# Mutating a minibinder against a DUF1559 protein

The target is a DUF1559 domain-containing protein from an Armatimonadota bacterium.

Target sequence: MGDARSWVDTIQPYSKSLLIHRCPSDSSSLWEAQGEHRTTSYGLNAYFTPNHAPYFGVRMANVNTPAQCILAAELTDPVTEDHFMPMMFGNPPKVNDPDGMEEQWDRDKAEPKQVAIRRHQGGANYVFAEGHTKFHRFDQTWQQAIGQAPTVDWYDPEKL

Starting binder: MVTDAEIDAAVAKILKAVDQGSEDFADAFIKQGAVRLHRKHPSSDYQDIKRRLRKRFDRAMRRR

Predicted structure:
């Protein structure tokens, strides 16, 4: 598997700079940890990871509305990976995965565990596939009632 | 209404993803397929689409 950040060079310079630097407001203690440690404040939406099987990277040409699709988001303090997994948002099934999928989504709060949705004044900064960065509250990007399909999903780039 | 052909096509994608990655993610791939098919067919029941995908996927896995 390659590094999820290998395609960073193809996005706009401002967005690229944001993705490869430690954000000044990122106080995670894991930057200095030995062994597995934090390497980025912003992580890639896993739909776009080019060398992470089975996600071999959605190409930018195949994104239907790139200005409305989130490419990268701020990672919560305990995350040491360089990506987050929005396909795990919502109410994932518990059968055969008691430890894995539930680590991605807080069912009680209806909130992601990998994305720092309130680091900036009750919201967060998001990098979009077209290349711009904008502040949003999480509920503008994702909405799903229990047992239903999501009614707002700014993460899935597929044109279905 | 989600057709049997659309179910088959979605399951084929899920099987390919499992072959290239891990069966441990099968639940997530099935959920993703159901979300995408429901988006195309908003009047269809999301949980029913998920059930149809799971059933066909499980059948295909048993034949391997």
């Amino acid at each position: 598997m390659g590094d999820a950040r290998s395609w960073v060079d193809t996005i706009q310079p401002y967005s690229k700079s944001l993705l490869i630097h430690r954000c000044p407001s990122d106080s995670s203690s894991l930057w200095e940890a030995q062994g597995e440690h934090r390497t980025t404040s912003y992580g890639l939406n896993a739909y776009f990871t080019p060398n992470h099987a089975p996600y071999f990277g959605v190409r930018m040409a195949n994104v239907n509305t790139p200005a409305q699709c989130i490419l990268a988001a701020e990672l919560t303090d305990p995350v040491t990976e360089d990506h987050f997994m929005p396909m795990m948002f919502g109410n994932p099934p518990k059968v055969n995965d008691p430890d894995g999928m539930e680590e991605q989504w807080d069912r009680d709060k209806a909130e992601p565990k990998q994305v720092a949705i309130r680091r900036h004044q009750g919201g967060a900064n998001y990098v979009f596939a077209e290349g711009h960065t904008k502040f949003h509250r999480f509920d503008q990007t994702w909405q799903q009632a229990i047992g239903q399909a999501p009614t707002v999903d700014w993460y899935d780039p597929e044109k279905l | 209404m989600v057709t049997d052909a659309e179910i088959d096509a979605a399951v084929a994608k899920i099987l390919k993803a499992v072959d290239q990655g891990s069966e441990d993610f099968a639940d997530a791939f099935i959920k993703q397929g159901a979300v995408r098919l429901h988006r195309k067919h908003p009047s269809s029941d999301y949980q029913d689409i998920k059930r149809r995908l799971r059933k066909r996927f499980d059948r295909a896995m048993r034949r391997r």

Every structure here, and every gain or loss in binding, is a computational estimate rather than a measurement.

## 1. F29Y+V35F

Does binding get worse or better with F29Y+V35F? Worse, the prediction says. In the binder's helix 2, F29 lies against target P54 and Y55, and V35 against target P150. The mutant cannot be placed with confidence, perhaps because the added hydroxyl or the bulky new ring crowds these contacts. The starting design remains the incumbent.

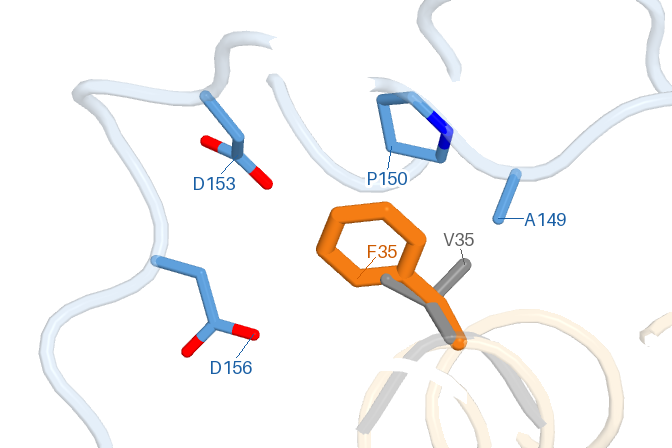
V35F near target A149, P150, D153 and D156, with the old side chain gray, the new one orange and target residues blue. Each close-up shows one of several predicted models, with close polar atoms joined by dashes; a bond that most other predictions lack is treated as absent in the text.

## 2. H38Q+Y46H

Does H38Q+Y46H do anything to binding? Yes, it is predicted to weaken it greatly. Binder H38 in helix 2 and Y46 in helix 3 both rest on target A149, with Y46 also covering Q148. No reliable pose emerges; the replacements may cover this loop less well. Both are dropped.

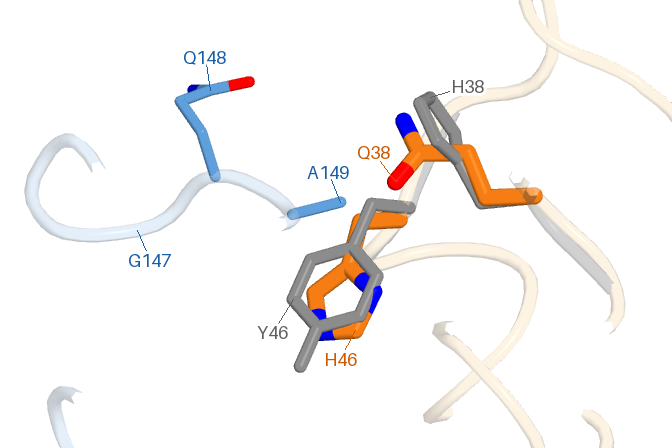
H38Q and Y46H beside target G147, Q148 and A149.

## 3. R36K+R39E

What's the verdict on R36K+R39E? Unfavorable: weaker predicted binding, so the incumbent stays. These helix 2 arginines form salt bridges, R36 with target D156 and E158, R39 with target D153 and D156. The new pose is uncertain. Lysine keeps the charge, whereas glutamate reverses it beside an acidic patch, making R39E the likelier culprit.

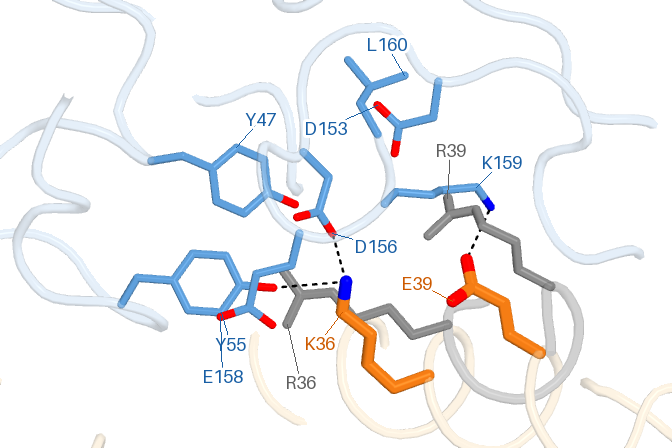
R36K and R39E with target D153, D156 and E158.

## 4. G21L+D27T

In what direction, if any, would G21L+D27T move binding? Downward, by the estimate. Binder G21 in helix 1 only grazes target A53 and P54, while D27 in helix 2 has no lasting partner. Leucine may not fit where glycine sat, but without a dependable pose that is a guess. Neither is kept.

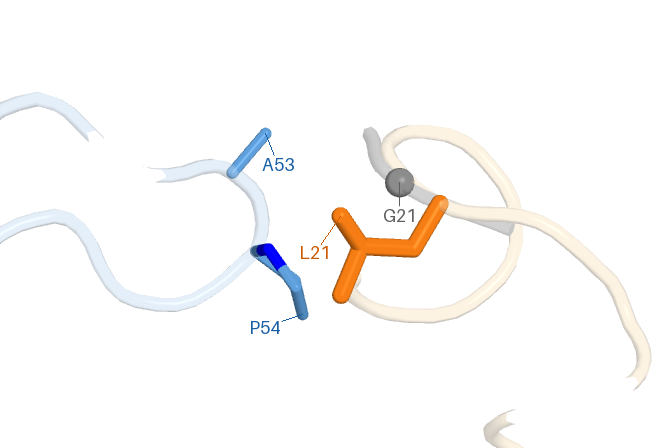
G21L next to target A53 and P54.

## 5. F25Y+R36K+Y46V

Could F25Y+R36K+Y46V cost the binder some grip? Yes, the predicted grip loosens sharply. Binder F25 in helix 2 nestles against target M85 and M88, where a hydroxyl may be unwelcome. Valine removes the ring covering target Q148 and A149, and lysine shortens the reach toward the acids. The pose is unresolved, and the incumbent holds.

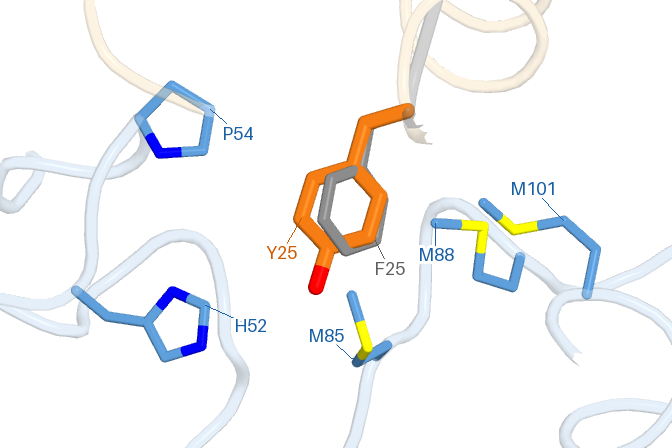
F25Y among target H52, M85 and M88.

## 6. F29V+K31R+Y46M

Quick check on F29V+K31R+Y46M: gain, loss, or wash? A large predicted loss. The binder gives up two contacting rings, F29 and Y46, and alters K31 in helix 2, which hydrogen-bonds to the backbone of target F89. Lost aromatic packing is a plausible cause, though no trustworthy pose shows it. All three are discarded.

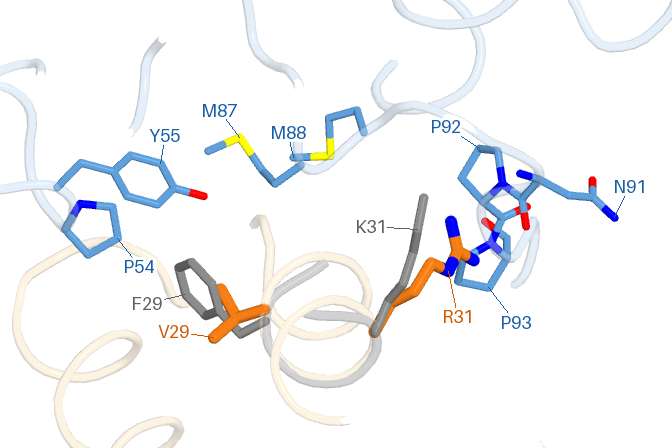
F29V and K31R near target P54, Y55, M87 and M88.

## 7. F25W+D27P+Q32W

Is binding worse or better with F25W+D27P+Q32W? Better, most likely. All three sit in helix 2, and the binder shifts its seat. W25 touches target M85, though not M88 as F25 did. P27 reaches target M101, where aspartate had no steady contact. Q32 touched only target Y47, but W32 spans Y47, P54 and Y55 and hydrogen-bonds to Y55.

Binder F29 trades target Y55 for A53, and R36 gains a hydrogen bond to Y55. Broader nonpolar contact probably helps, though the credit cannot be divided. This mutant becomes the incumbent.

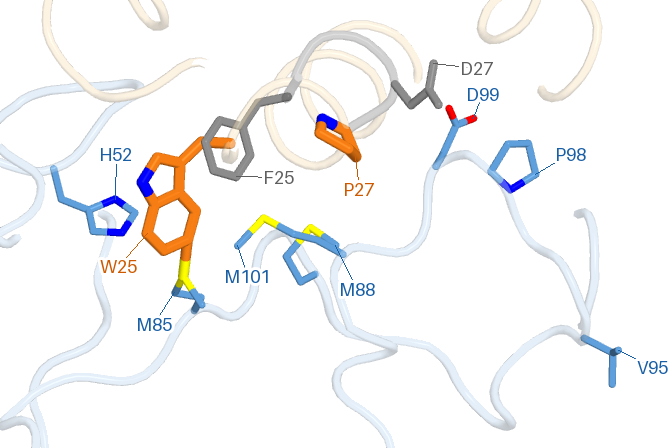
F25W and D27P with target M85, M88, D99 and M101.

## 8. I30L+R39I+Y46E

Does I30L+R39I+Y46E change binding at all? Yes, it is computed to weaken it severely. Binder I30 in helix 2 has no stable contact. Isoleucine, however, cannot replace R39's salt bridges to target D153 and D156, and glutamate puts a charge where Y46 packed. Either could explain why no convincing pose appears. The incumbent stands.

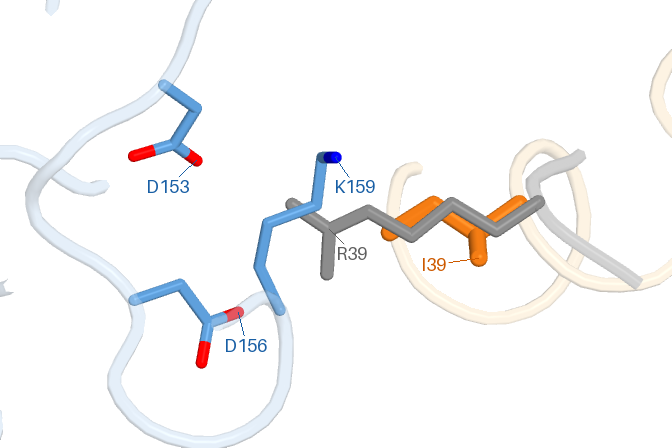
R39I beside target D153, D156 and K159.

## 9. P27D+K31A+W32F

What's the verdict on P27D+K31A+W32F? Unfavorable: much weaker predicted binding. Aspartate replaces the proline touching target M101. Alanine cannot supply K31's hydrogen bonds to target F89 and Q144, nor phenylalanine W32's bond to target Y55. With the pose in doubt, these are only candidate causes. Nothing carries forward.

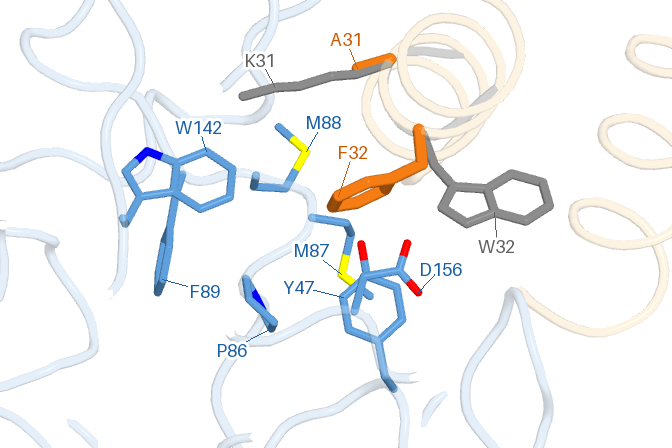
K31A and W32F near target Y47, M88 and F89.

## 10. A17W+Q20R

Which way would A17W+Q20R move binding? Downward, in the model. In helix 1, A17 merely brushes target A53 and F56; W17 packs against both and P54, hydrogen-bonding to the P54 backbone. R20 touches target F56, as Q20 did.

But the binder shifts, losing W32's hydrogen bond to target Y55 and K50's salt bridge to target D99. Local gains apparently come at a greater cost elsewhere, and the incumbent stays.

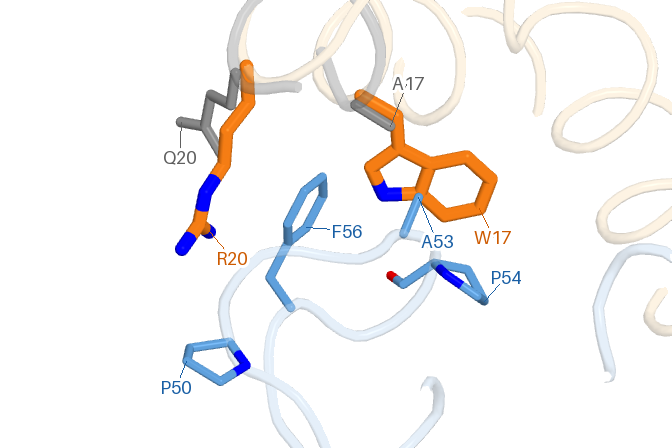
A17W and Q20R with target A53, P54 and F56.

## 11. K50V+R54Q

Could K50V+R54Q cost some grip? Yes, the modelled grip loosens. Both are in helix 3. Valine loses K50's salt bridge to target D99, while binder position 54 has no steady partner before or after.

The pose moves: W32 gains contact with target M87, but K31 loses its bond to target F89. Positive charge near D99 seems useful, and both mutations are dropped.

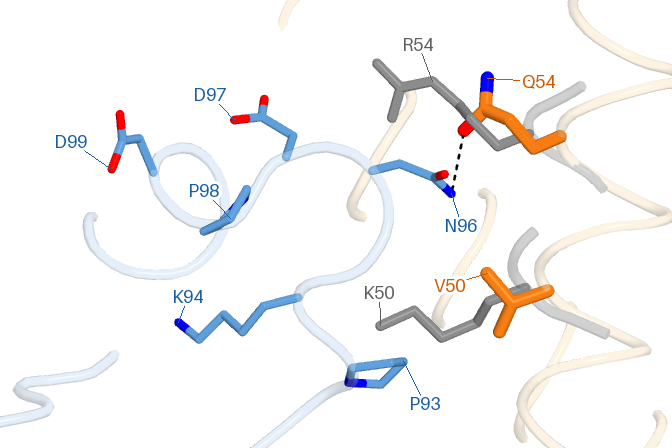
K50V and R54Q near target D97, P98 and D99.

## 12. K13R+R36K

And K13R+R36K: gain, loss, or wash? A large predicted gain, and a new incumbent. Position 13 in helix 1 has no steady contact with either side chain. K36 keeps arginine's salt bridges to target D156 and E158 and its hydrogen bond to Y55, losing only the packing on E158.

Binder Q20 leaves target F56 to touch H52 and hydrogen-bond to the N51 and A53 backbones. That may help, but the contacts do not fully explain so large a gain. R36K's earlier losses may reflect its companion mutations or the older interface.

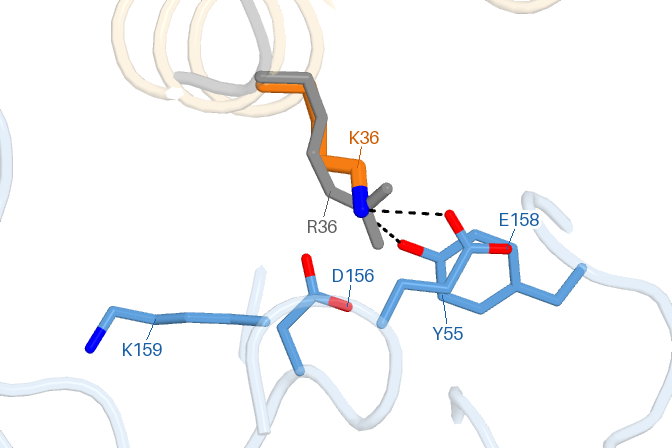
R36K with target Y55, D156, E158 and K159.

## 13. S22G+V35T

Does binding get worse or better with S22G+V35T? Better, by the prediction, so both are kept. Loop position 22 makes no stable contact either way. Threonine, shaped much like valine, still rests on target P150, and binder K50 gains a salt bridge to target D97. Glycine may ease the turn between helices, though its effect is not isolated.

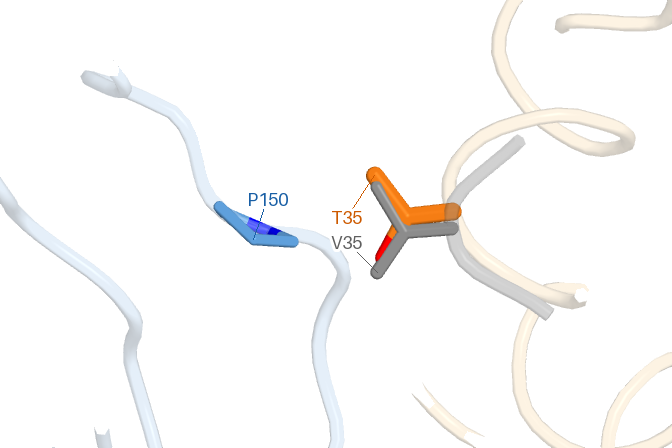
V35T against target P150.

## 14. Q20M+W32Y+Y46I

Does Q20M+W32Y+Y46I do anything to binding? Yes, it is expected to weaken it greatly. Methionine cannot make Q20's hydrogen bonds to the target backbone. Tyrosine may not reproduce W32's broad packing and its bonds to target Y55 and D156, and isoleucine removes the Y46 ring. No credible pose is found, and the incumbent remains.

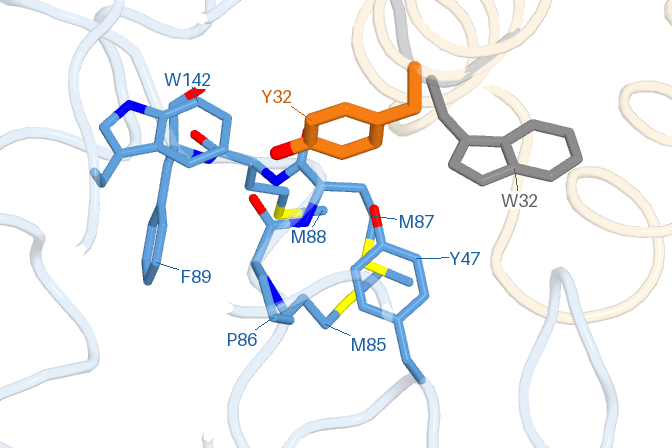
W32Y among target Y47, M87 and F89.

## 15. Q20L+D24S+Q47E

What's the verdict on Q20L+D24S+Q47E? Unfavorable: far weaker predicted binding. L20 touches target F56 instead of bonding to the N51 and A53 backbones. S24 in helix 2 loses a faint contact with target M101. E47 in helix 3 still touches target G147 but loses its backbone hydrogen bond. Glutamine can donate such bonds and these replacements cannot, which may explain the loss. None is kept.

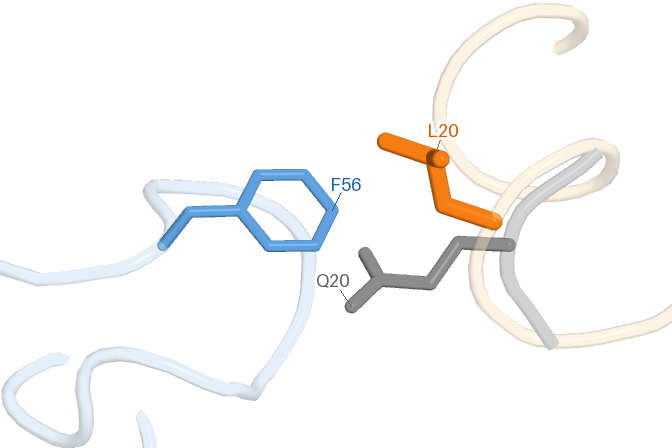
Q20L beside target F56.

## 16. W25M+R39N

In what direction would W25M+R39N move binding? Downward, as computed. In the incumbent, W25 covers target H52, M85 and M88; methionine reaches only M88. N39 loses the salt bridge to target D153 and scarcely reaches K159. Binder A17 gains contact with target P54, but W32's bond to D156 and K50's bridge to D97 disappear. Both replacements seem too small for their sites, and the incumbent stays.

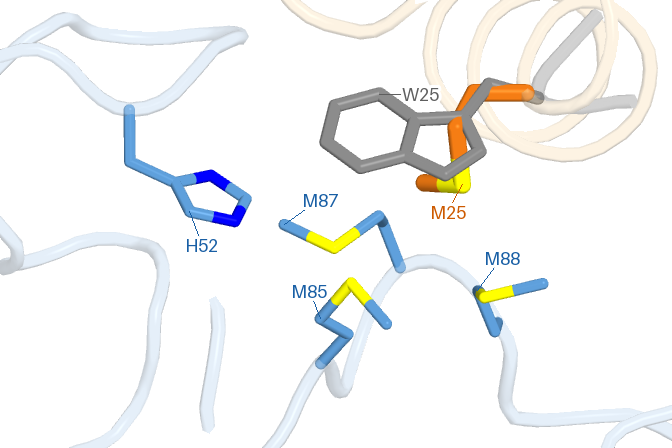
W25M with target H52, M85, M87 and M88.

## What the target wants

The best design is mutant 13, carrying K13R+S22G+F25W+D27P+Q32W+V35T+R36K. It has a confidently modelled interface and is predicted to bind far better than the start.

Final binder: MVTDAEIDAAVARILKAVDQGGEDWAPAFIKWGATKLHRKHPSSDYQDIKRRLRKRFDRAMRRR

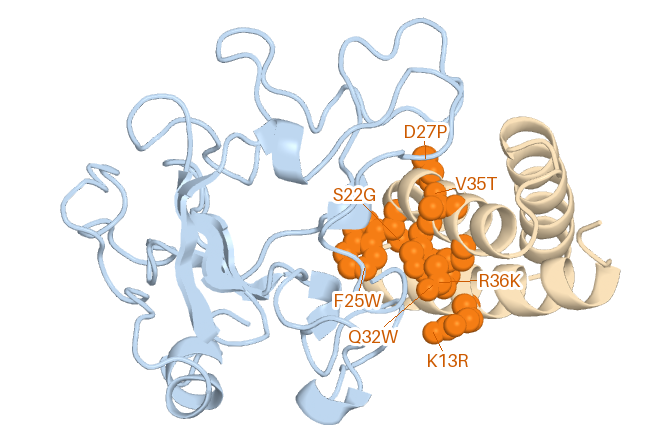
The final complex, with the target pale blue, the binder pale orange and side chains that differ from the start as orange spheres.

The predictions favor a nonpolar core on helix 2: W25 against target H52, M85 and M88, F29 against P54 and M87, and W32 across Y47, P54 and Y55. Compact P27 and A28 meet target M101, and T35 fits against P150.

Around that core they favor positive charge: K36 and R39 facing target D153, D156 and E158, and K50 and R54 facing the D97–D99 stretch. Hydrogen-bond donors suit the target's exposed backbone, with Q20 at N51 and A53, K31 at F89, Q47 at G147 and, in the final model, R13 at P54.

They disfavor shrinking the core rings, removing those charges or donors, and adding bulk at binder positions 17, 21 or 35. Every mutant that replaces binder Y46, which covers target Q148 and A149, is predicted to bind far worse. Since mutations always come in groups, each single-position preference remains an inference.